Student: Which surface does this 91-residue minibinder cover on UPF0102 protein A3D21_04765, from Nitrospirota?

Target: MVKESTRAKGKLGEDAAIKYLMANNYLIIERNYKNRLGEIDLIARDGDTIVFIEVKSRSTLHYGNPEAAVDLRKQNKIIRVALSYINEKKCSDHPCRFDVVSIYGNKLEVIKNAFEIQERFLW

Starting binder: NPEEENRLPLKKVLEEGKKILSTFWSPEKLERVAEKILSSPELIEELKEKLRKRGVAFTMEGLTVVLDEGIDPEGAKNVILNFYAAVLIAQ

Computed backbone of the complex, before any changes:
């Protein structure tokens, strides 16, 4: 796995992502949410939906499938943190979704519903 | 009503925000921050700057954001709501 950015570079990508998401009517409600299980870059509302957002920033010019920007291991970590968040905030009655913001050079793309909670996480 | 659509009373928008954000913050904090925004000329000027930076053309009539012709009210409302959330996060 190729690590593309430091945490400082990741924060610059997050700032760009927030600006773009706000322009697309997302309401940002958490930045850098962390607990024992891991972290989520951004948490937002898109209408009634609670959206857990991973920001992926790439500086290379290689072809990238935006959906493939978050591997299954990372997806599982995000899902575990999100389920903990939903339980803590008692918001399980809201729909939820996982989005990816892909930053490639100076281009920004939001991939809505990039991955879903796997049934095995719902024990 | 076209006239009502281009007028965004801040108090009404923040009441909408309280409903949307009630899952994430206590009713007491939601009310306190909303009242702080409505009563703080400094926060109102910050909000106006956020609106201008997003290309929202408007005038103020008291605490009502009056949008210029052609400005999308939903986009402007979203700037106001994100401002409210940003102040909530900072508190």

Tutor: It covers a stretch of beta sheet and the neighbouring helices and loops. Every structure and outcome here is a computer prediction, with no lab measurement behind it.

Student: The starting binder has no reliable placement, so its Lys50 has no contacts to assign. Does K50F bind better or worse?

Tutor: Far better, by prediction, so it becomes the parent for further swaps. Phe50, in helix 4, rests against target Met22, whose greasy side chain probably suits a ring better than a charge.

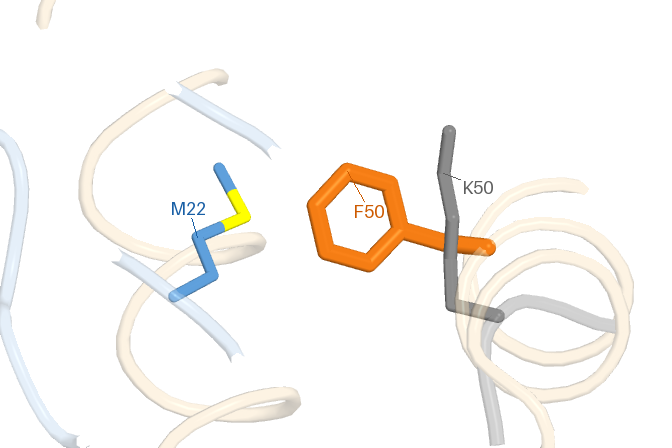
K50F beside target Met22, with the old side chain gray, the new one orange and the target blue. Only one of the repeated predictions is pictured each time, with dashes for its possible hydrogen bonds; the text follows the consensus of the predictions, so the two can differ.

Student: Binder Phe24 nestles among target Ile29, Arg45, Ile50 and Tyr85, with a backbone hydrogen bond to Lys89. Binder Glu74 grazes target Asn25. What does F24V with E74R do?

Tutor: Predicted binding becomes far weaker. Val24 keeps only target Ile29, which binder Trp25 loses, while Arg74 still grazes Asn25. Valine probably underfills the site, though either swap could contribute.

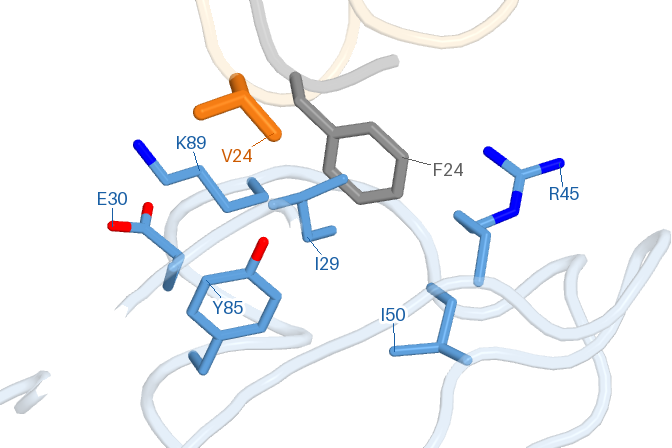
F24V among target Ile29, Arg45, Ile50 and Tyr85.

Student: Binder Thr23 touches target Cys91. Binder Asn78 meets target Asn25 and hydrogen-bonds to the backbone of Met22 and Tyr26. Would you keep T23E with N78L?

Tutor: Drop it; modelled binding suffers badly. Glu23 hydrogen-bonds to target His94, Leu78 retains only Asn25, and binder Leu21 loses target Leu27. Leucine's inability to replace those backbone bonds may matter.

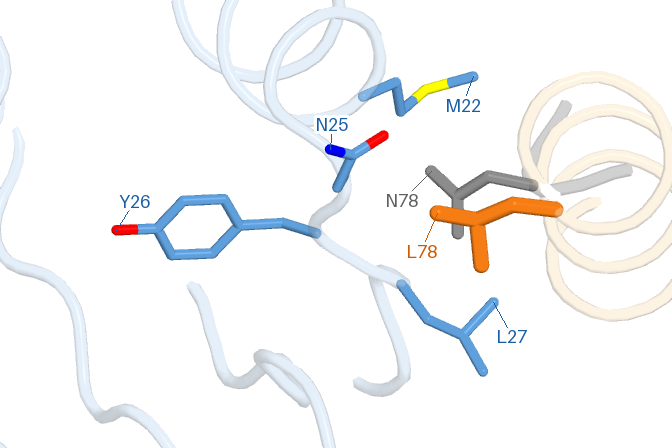
N78L near target Met22, Asn25 and Tyr26.

Student: Binder Asn82 lies against target Met22 and Leu27 and hydrogen-bonds to the backbone of Tyr26 and Ile28. Should N82Y be avoided?

Tutor: Yes, predicted binding drops sharply, leaving no dependable placement. A bulky ring probably cannot reproduce the small amide's bonds.

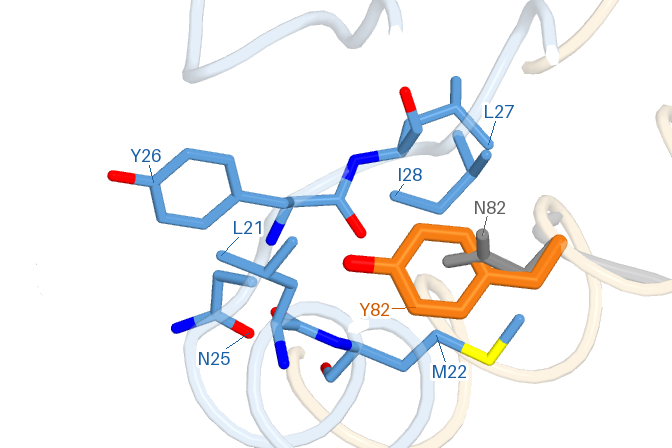
N82Y overlaid on the parent's pose, near target Met22, Tyr26 and Ile28.

Student: Binder Glu74 only brushes target Asn25. Is E74N better or worse than the parent?

Tutor: Worse; expected binding drops. Asn74 makes no lasting target contact, but so faint a loss hardly explains the result.

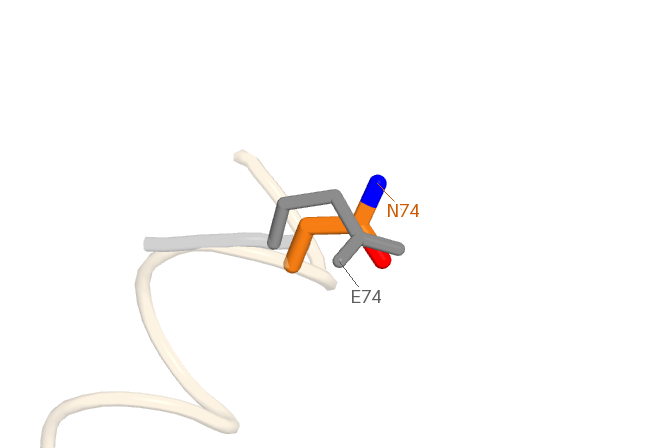
E74N, with no target residue close enough to draw.

Student: Binder Leu21 leans on target Leu27, which binder Leu81 just reaches. What follows from L21E with L81M?

Tutor: Computed binding becomes much weaker, and the binder's position is uncertain. A charge beside Leu27 is a plausible cause, though the swaps aren't separated.

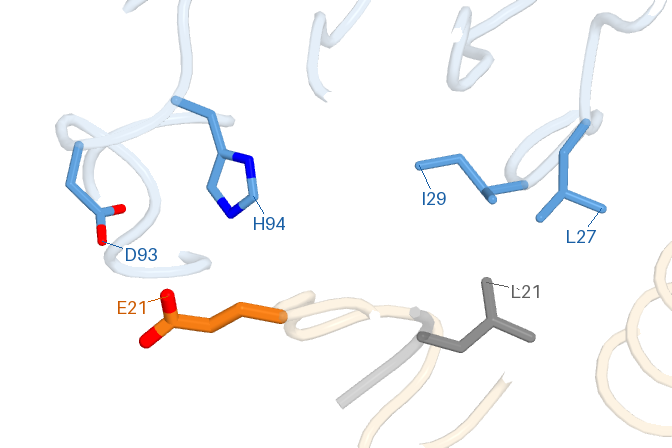
L21E overlaid on the parent's pose, near target Leu27 and Ile29.

Student: T23Y with N78W replaces the threonine on target Cys91 and the asparagine bonded to target Met22 and Tyr26. Keep or drop?

Tutor: Drop it; predicted binding suffers greatly, with no trustworthy arrangement. The large rings may crowd the interface or disrupt its hydrogen bonds.

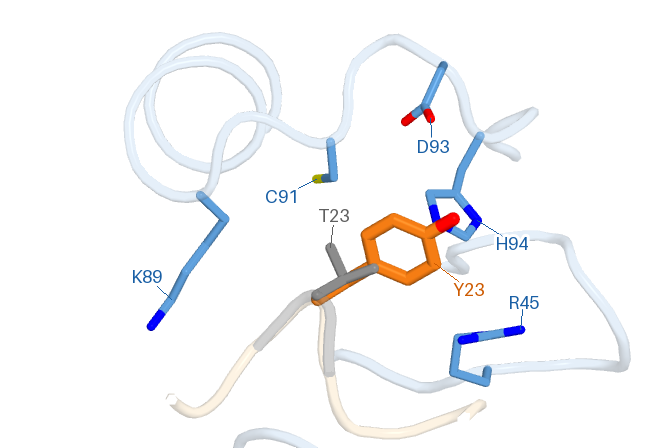
T23Y overlaid on the parent's pose, near target Cys91 and His94.

Student: Binder Ile20 makes a backbone hydrogen bond to target Arg45, which also lines binder Phe24's site. Should I avoid I20Y with F24Y?

Tutor: Yes, modelled binding falls steeply, and no contacts can be trusted. Extra bulk at 20 or a hydroxyl at 24 might disturb the fit.

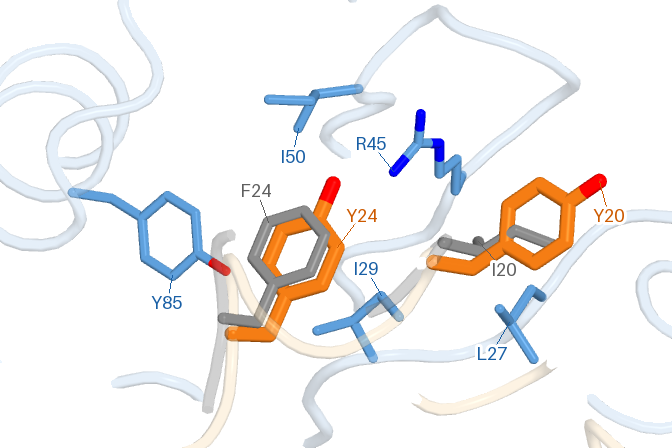
I20Y and F24Y near target Leu27, Ile29, Arg45 and Tyr85.

Student: Binder Asn82 bonds to the target backbone, and binder Ala85 skims target Leu27 and Ile28. Is N82F with A85D better or worse?

Tutor: Far worse in prediction, without a settled placement. Phenylalanine's ring cannot make those bonds, and aspartate may put a charge against nonpolar surface.

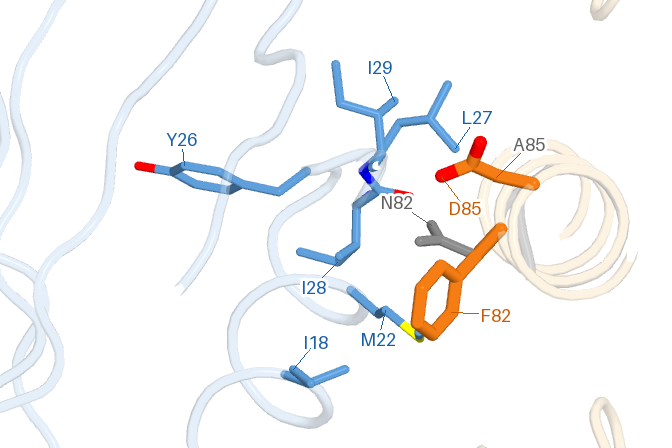
N82F and A85D overlaid on the parent's pose, near target Tyr26, Leu27 and Ile28.

Student: Binder Phe50 covers target Met22, and binder Lys53 grazes target Lys19. What is the consequence of F50I with K53M?

Tutor: Expected binding becomes far weaker, and the complex is poorly defined. Isoleucine may lack the ring's reach toward Met22, although K53M could share the blame.

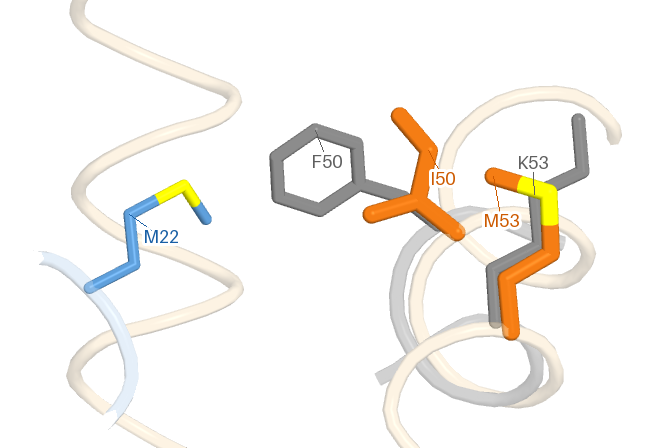
F50I and K53M with target Met22.

Student: Binder Arg54 also lies against target Met22. Would you keep R54N?

Tutor: Keep it; predicted binding improves, making this the parent. Asn54 lightly touches target Lys19 and Met22, and binder Lys53 gains a backbone hydrogen bond to Lys19. A shorter, neutral residue may ease the approach to that positive lysine.

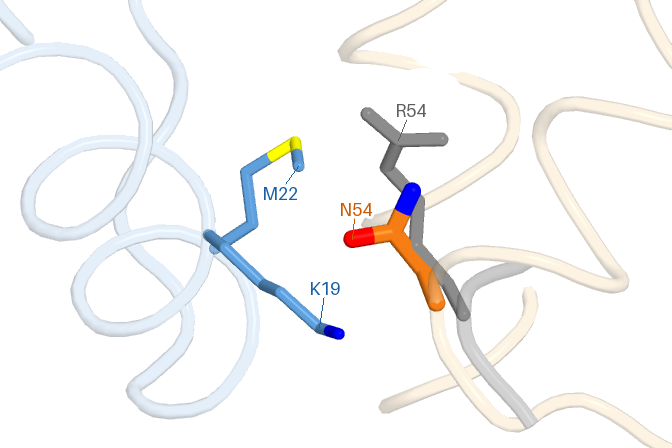
R54N beside target Lys19 and Met22.

Student: Binder Trp25 and Ile89 both rest on target Ile29. Should W25D with I89R be avoided?

Tutor: No, it boosts modelled binding and becomes the parent. Asp25, in a loop, has no stable target contact. Arg89 hydrogen-bonds to the backbone of target Ile28 and lies against Glu30, while binder Val79 gains target Met22. Arginine's reach and charge probably suit that spot, but neither swap can be credited alone.

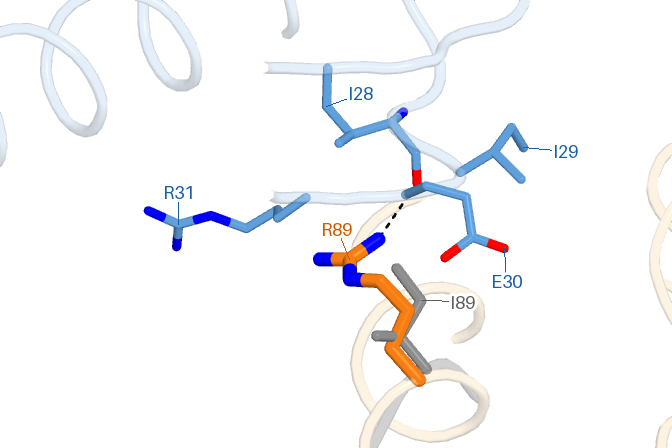
I89R near target Ile28, Ile29 and Glu30.

Student: Binder Lys53 now has that backbone bond to target Lys19. Is K53E better or worse?

Tutor: Neither; predicted binding is about the same, and the parent stays. Glu53 keeps the bond, which presumably depends little on the side chain.

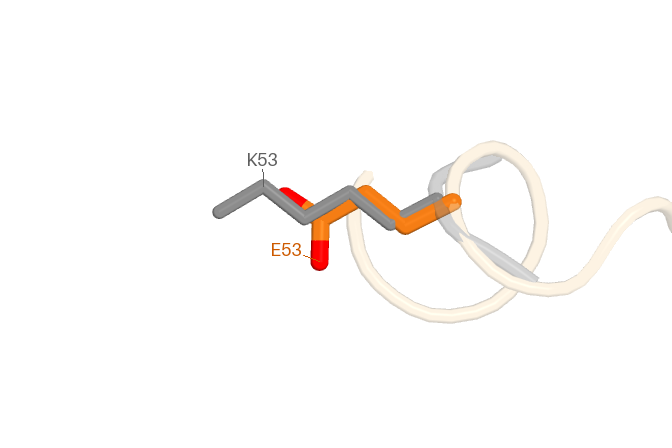
K53E, with no target residue near enough to show.

Student: Binder Asn82 still bonds to target Tyr26 and Ile28. What does N82Y do in this parent?

Tutor: Computed binding again becomes far weaker, with no credible placement. The swaps carried forward apparently cannot compensate.

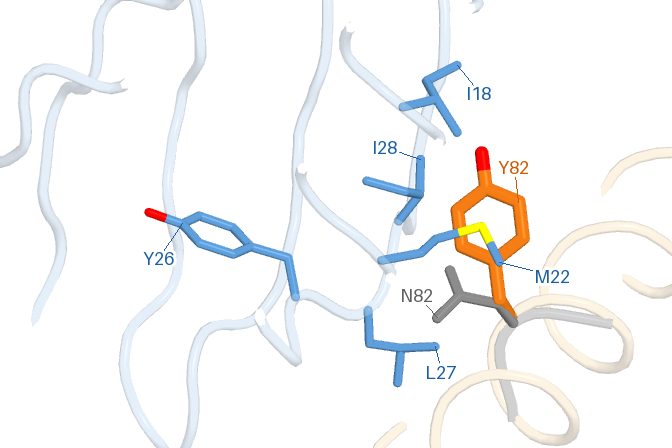
N82Y overlaid on the parent's pose, beside target Tyr26, Leu27 and Ile28.

Student: Binder Leu81 just reaches target Leu27. Keep or drop L81K?

Tutor: Either way; predicted binding hardly shifts, so the parent stands. Lys81 still skims Leu27, and binder Ile20 gains contact with target Leu27 and Arg45. Position 81 is probably exposed enough to accept a charge.

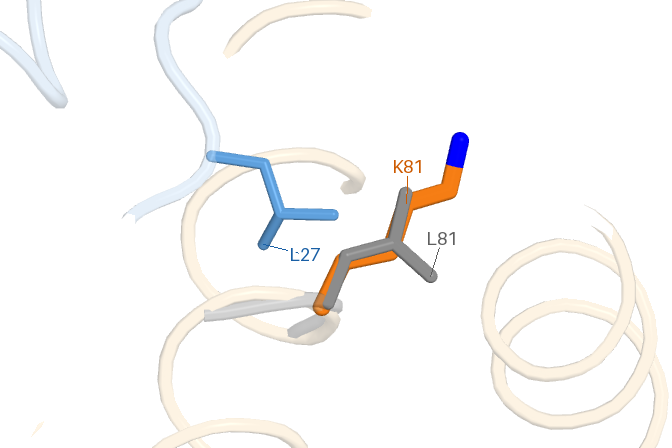
L81K beside target Leu27.

Student: N82H replaces the amide bonded to target Tyr26 and Ile28 with a polar ring. Should it be avoided?

Tutor: Yes, expected binding drops heavily, and the placement becomes unreliable. Histidine can hydrogen-bond, but probably lacks the geometry needed here.

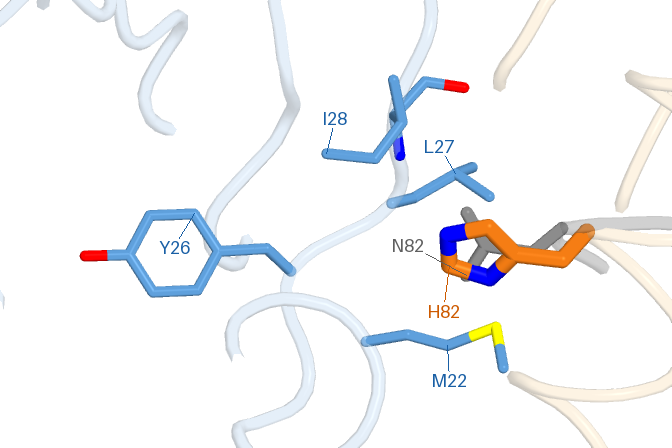
N82H near target Met22, Tyr26 and Ile28.

Student: Binder Phe24 reaches target Ile50 in its site, and binder Asn82 bridges target Tyr26 and Ile28. Is F24Y with N82S better or worse?

Tutor: Far worse, by prediction. Tyr24 hydrogen-bonds to target Arg45 but loses Ile50, and Ser82 bonds only to Ile28. Binder Asn78 trades its backbone partners for target Asn25, and binder Arg89 loses its bond to Ile28. That disrupted network probably outweighs the new packing by binder Asn54 and Ala85.

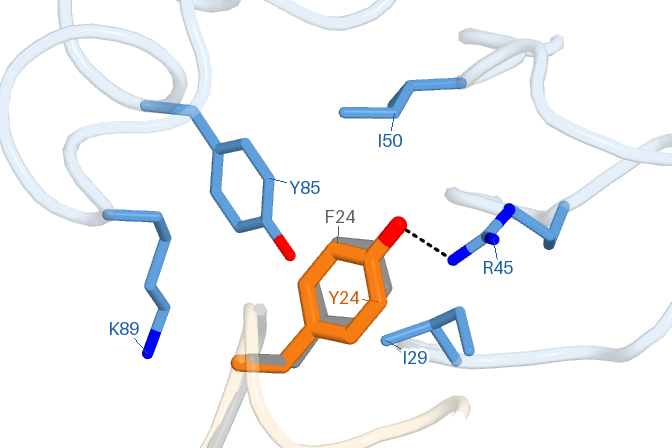
F24Y among target Ile29, Arg45, Ile50 and Tyr85.

Student: F24W with N82Y enlarges both the ring on target Ile29 and the residue bonded to the target backbone. Would you keep it?

Tutor: Drop it; modelled binding suffers severely, with no clear docking position. N82Y does that alone, so tryptophan's effect is unknown.

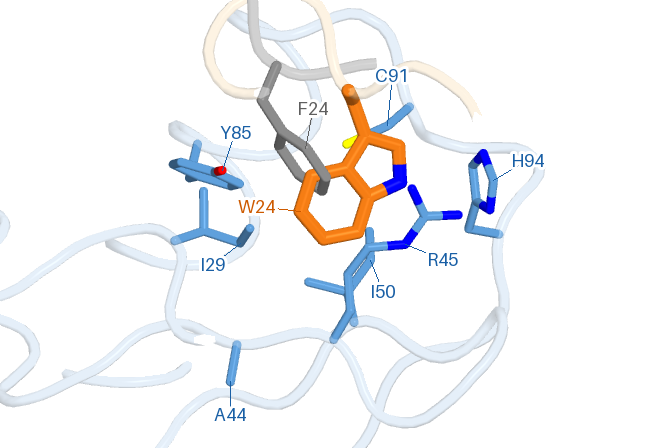
F24W near target Ile29, Arg45, Ile50 and Tyr85.

Student: Which variant is best overall?

Tutor: The one carrying W25D, K50F, R54N and I89R. It has a confidently modelled interface and is predicted to bind far better than the start: NPEEENRLPLKKVLEEGKKILSTFDSPEKLERVAEKILSSPELIEELKEFLRKNGVAFTMEGLTVVLDEGIDPEGAKNVILNFYAAVLRAQ

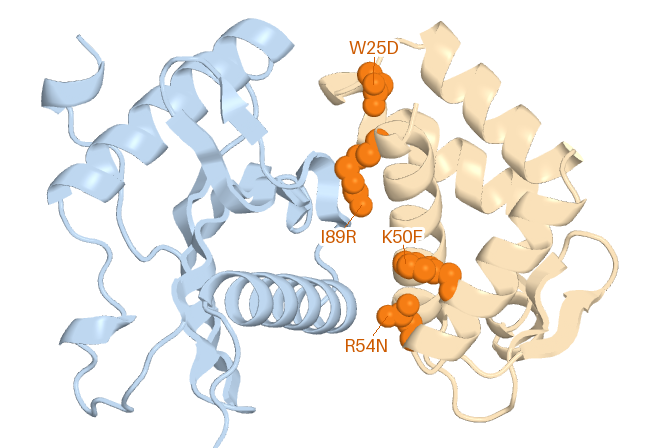
The final complex, with the target pale blue, the binder pale orange and changed side chains as orange spheres.

Student: What does this target want from a binder?

Tutor: The predictions favor hydrophobic contacts flanking hydrogen bonds to the target's backbone. Binder Phe50 covers target Met22, binder Leu21 meets target Leu27, and binder Phe24 fills the site around target Ile29, Ile50 and Tyr85. On binder helix 5, the small amides of Asn78 and Asn82 supply hydrogen bonds, joined by Arg89, which is favored together with Asp25. Asparagine is preferred over arginine at 54, and glutamate over asparagine at 74, while 53 and 81 tolerate a change of charge.

Above all, avoid rings at 82. Variants replacing binder Leu21, Phe24 or Asn78 also fare badly in prediction, though that evidence comes only from paired swaps.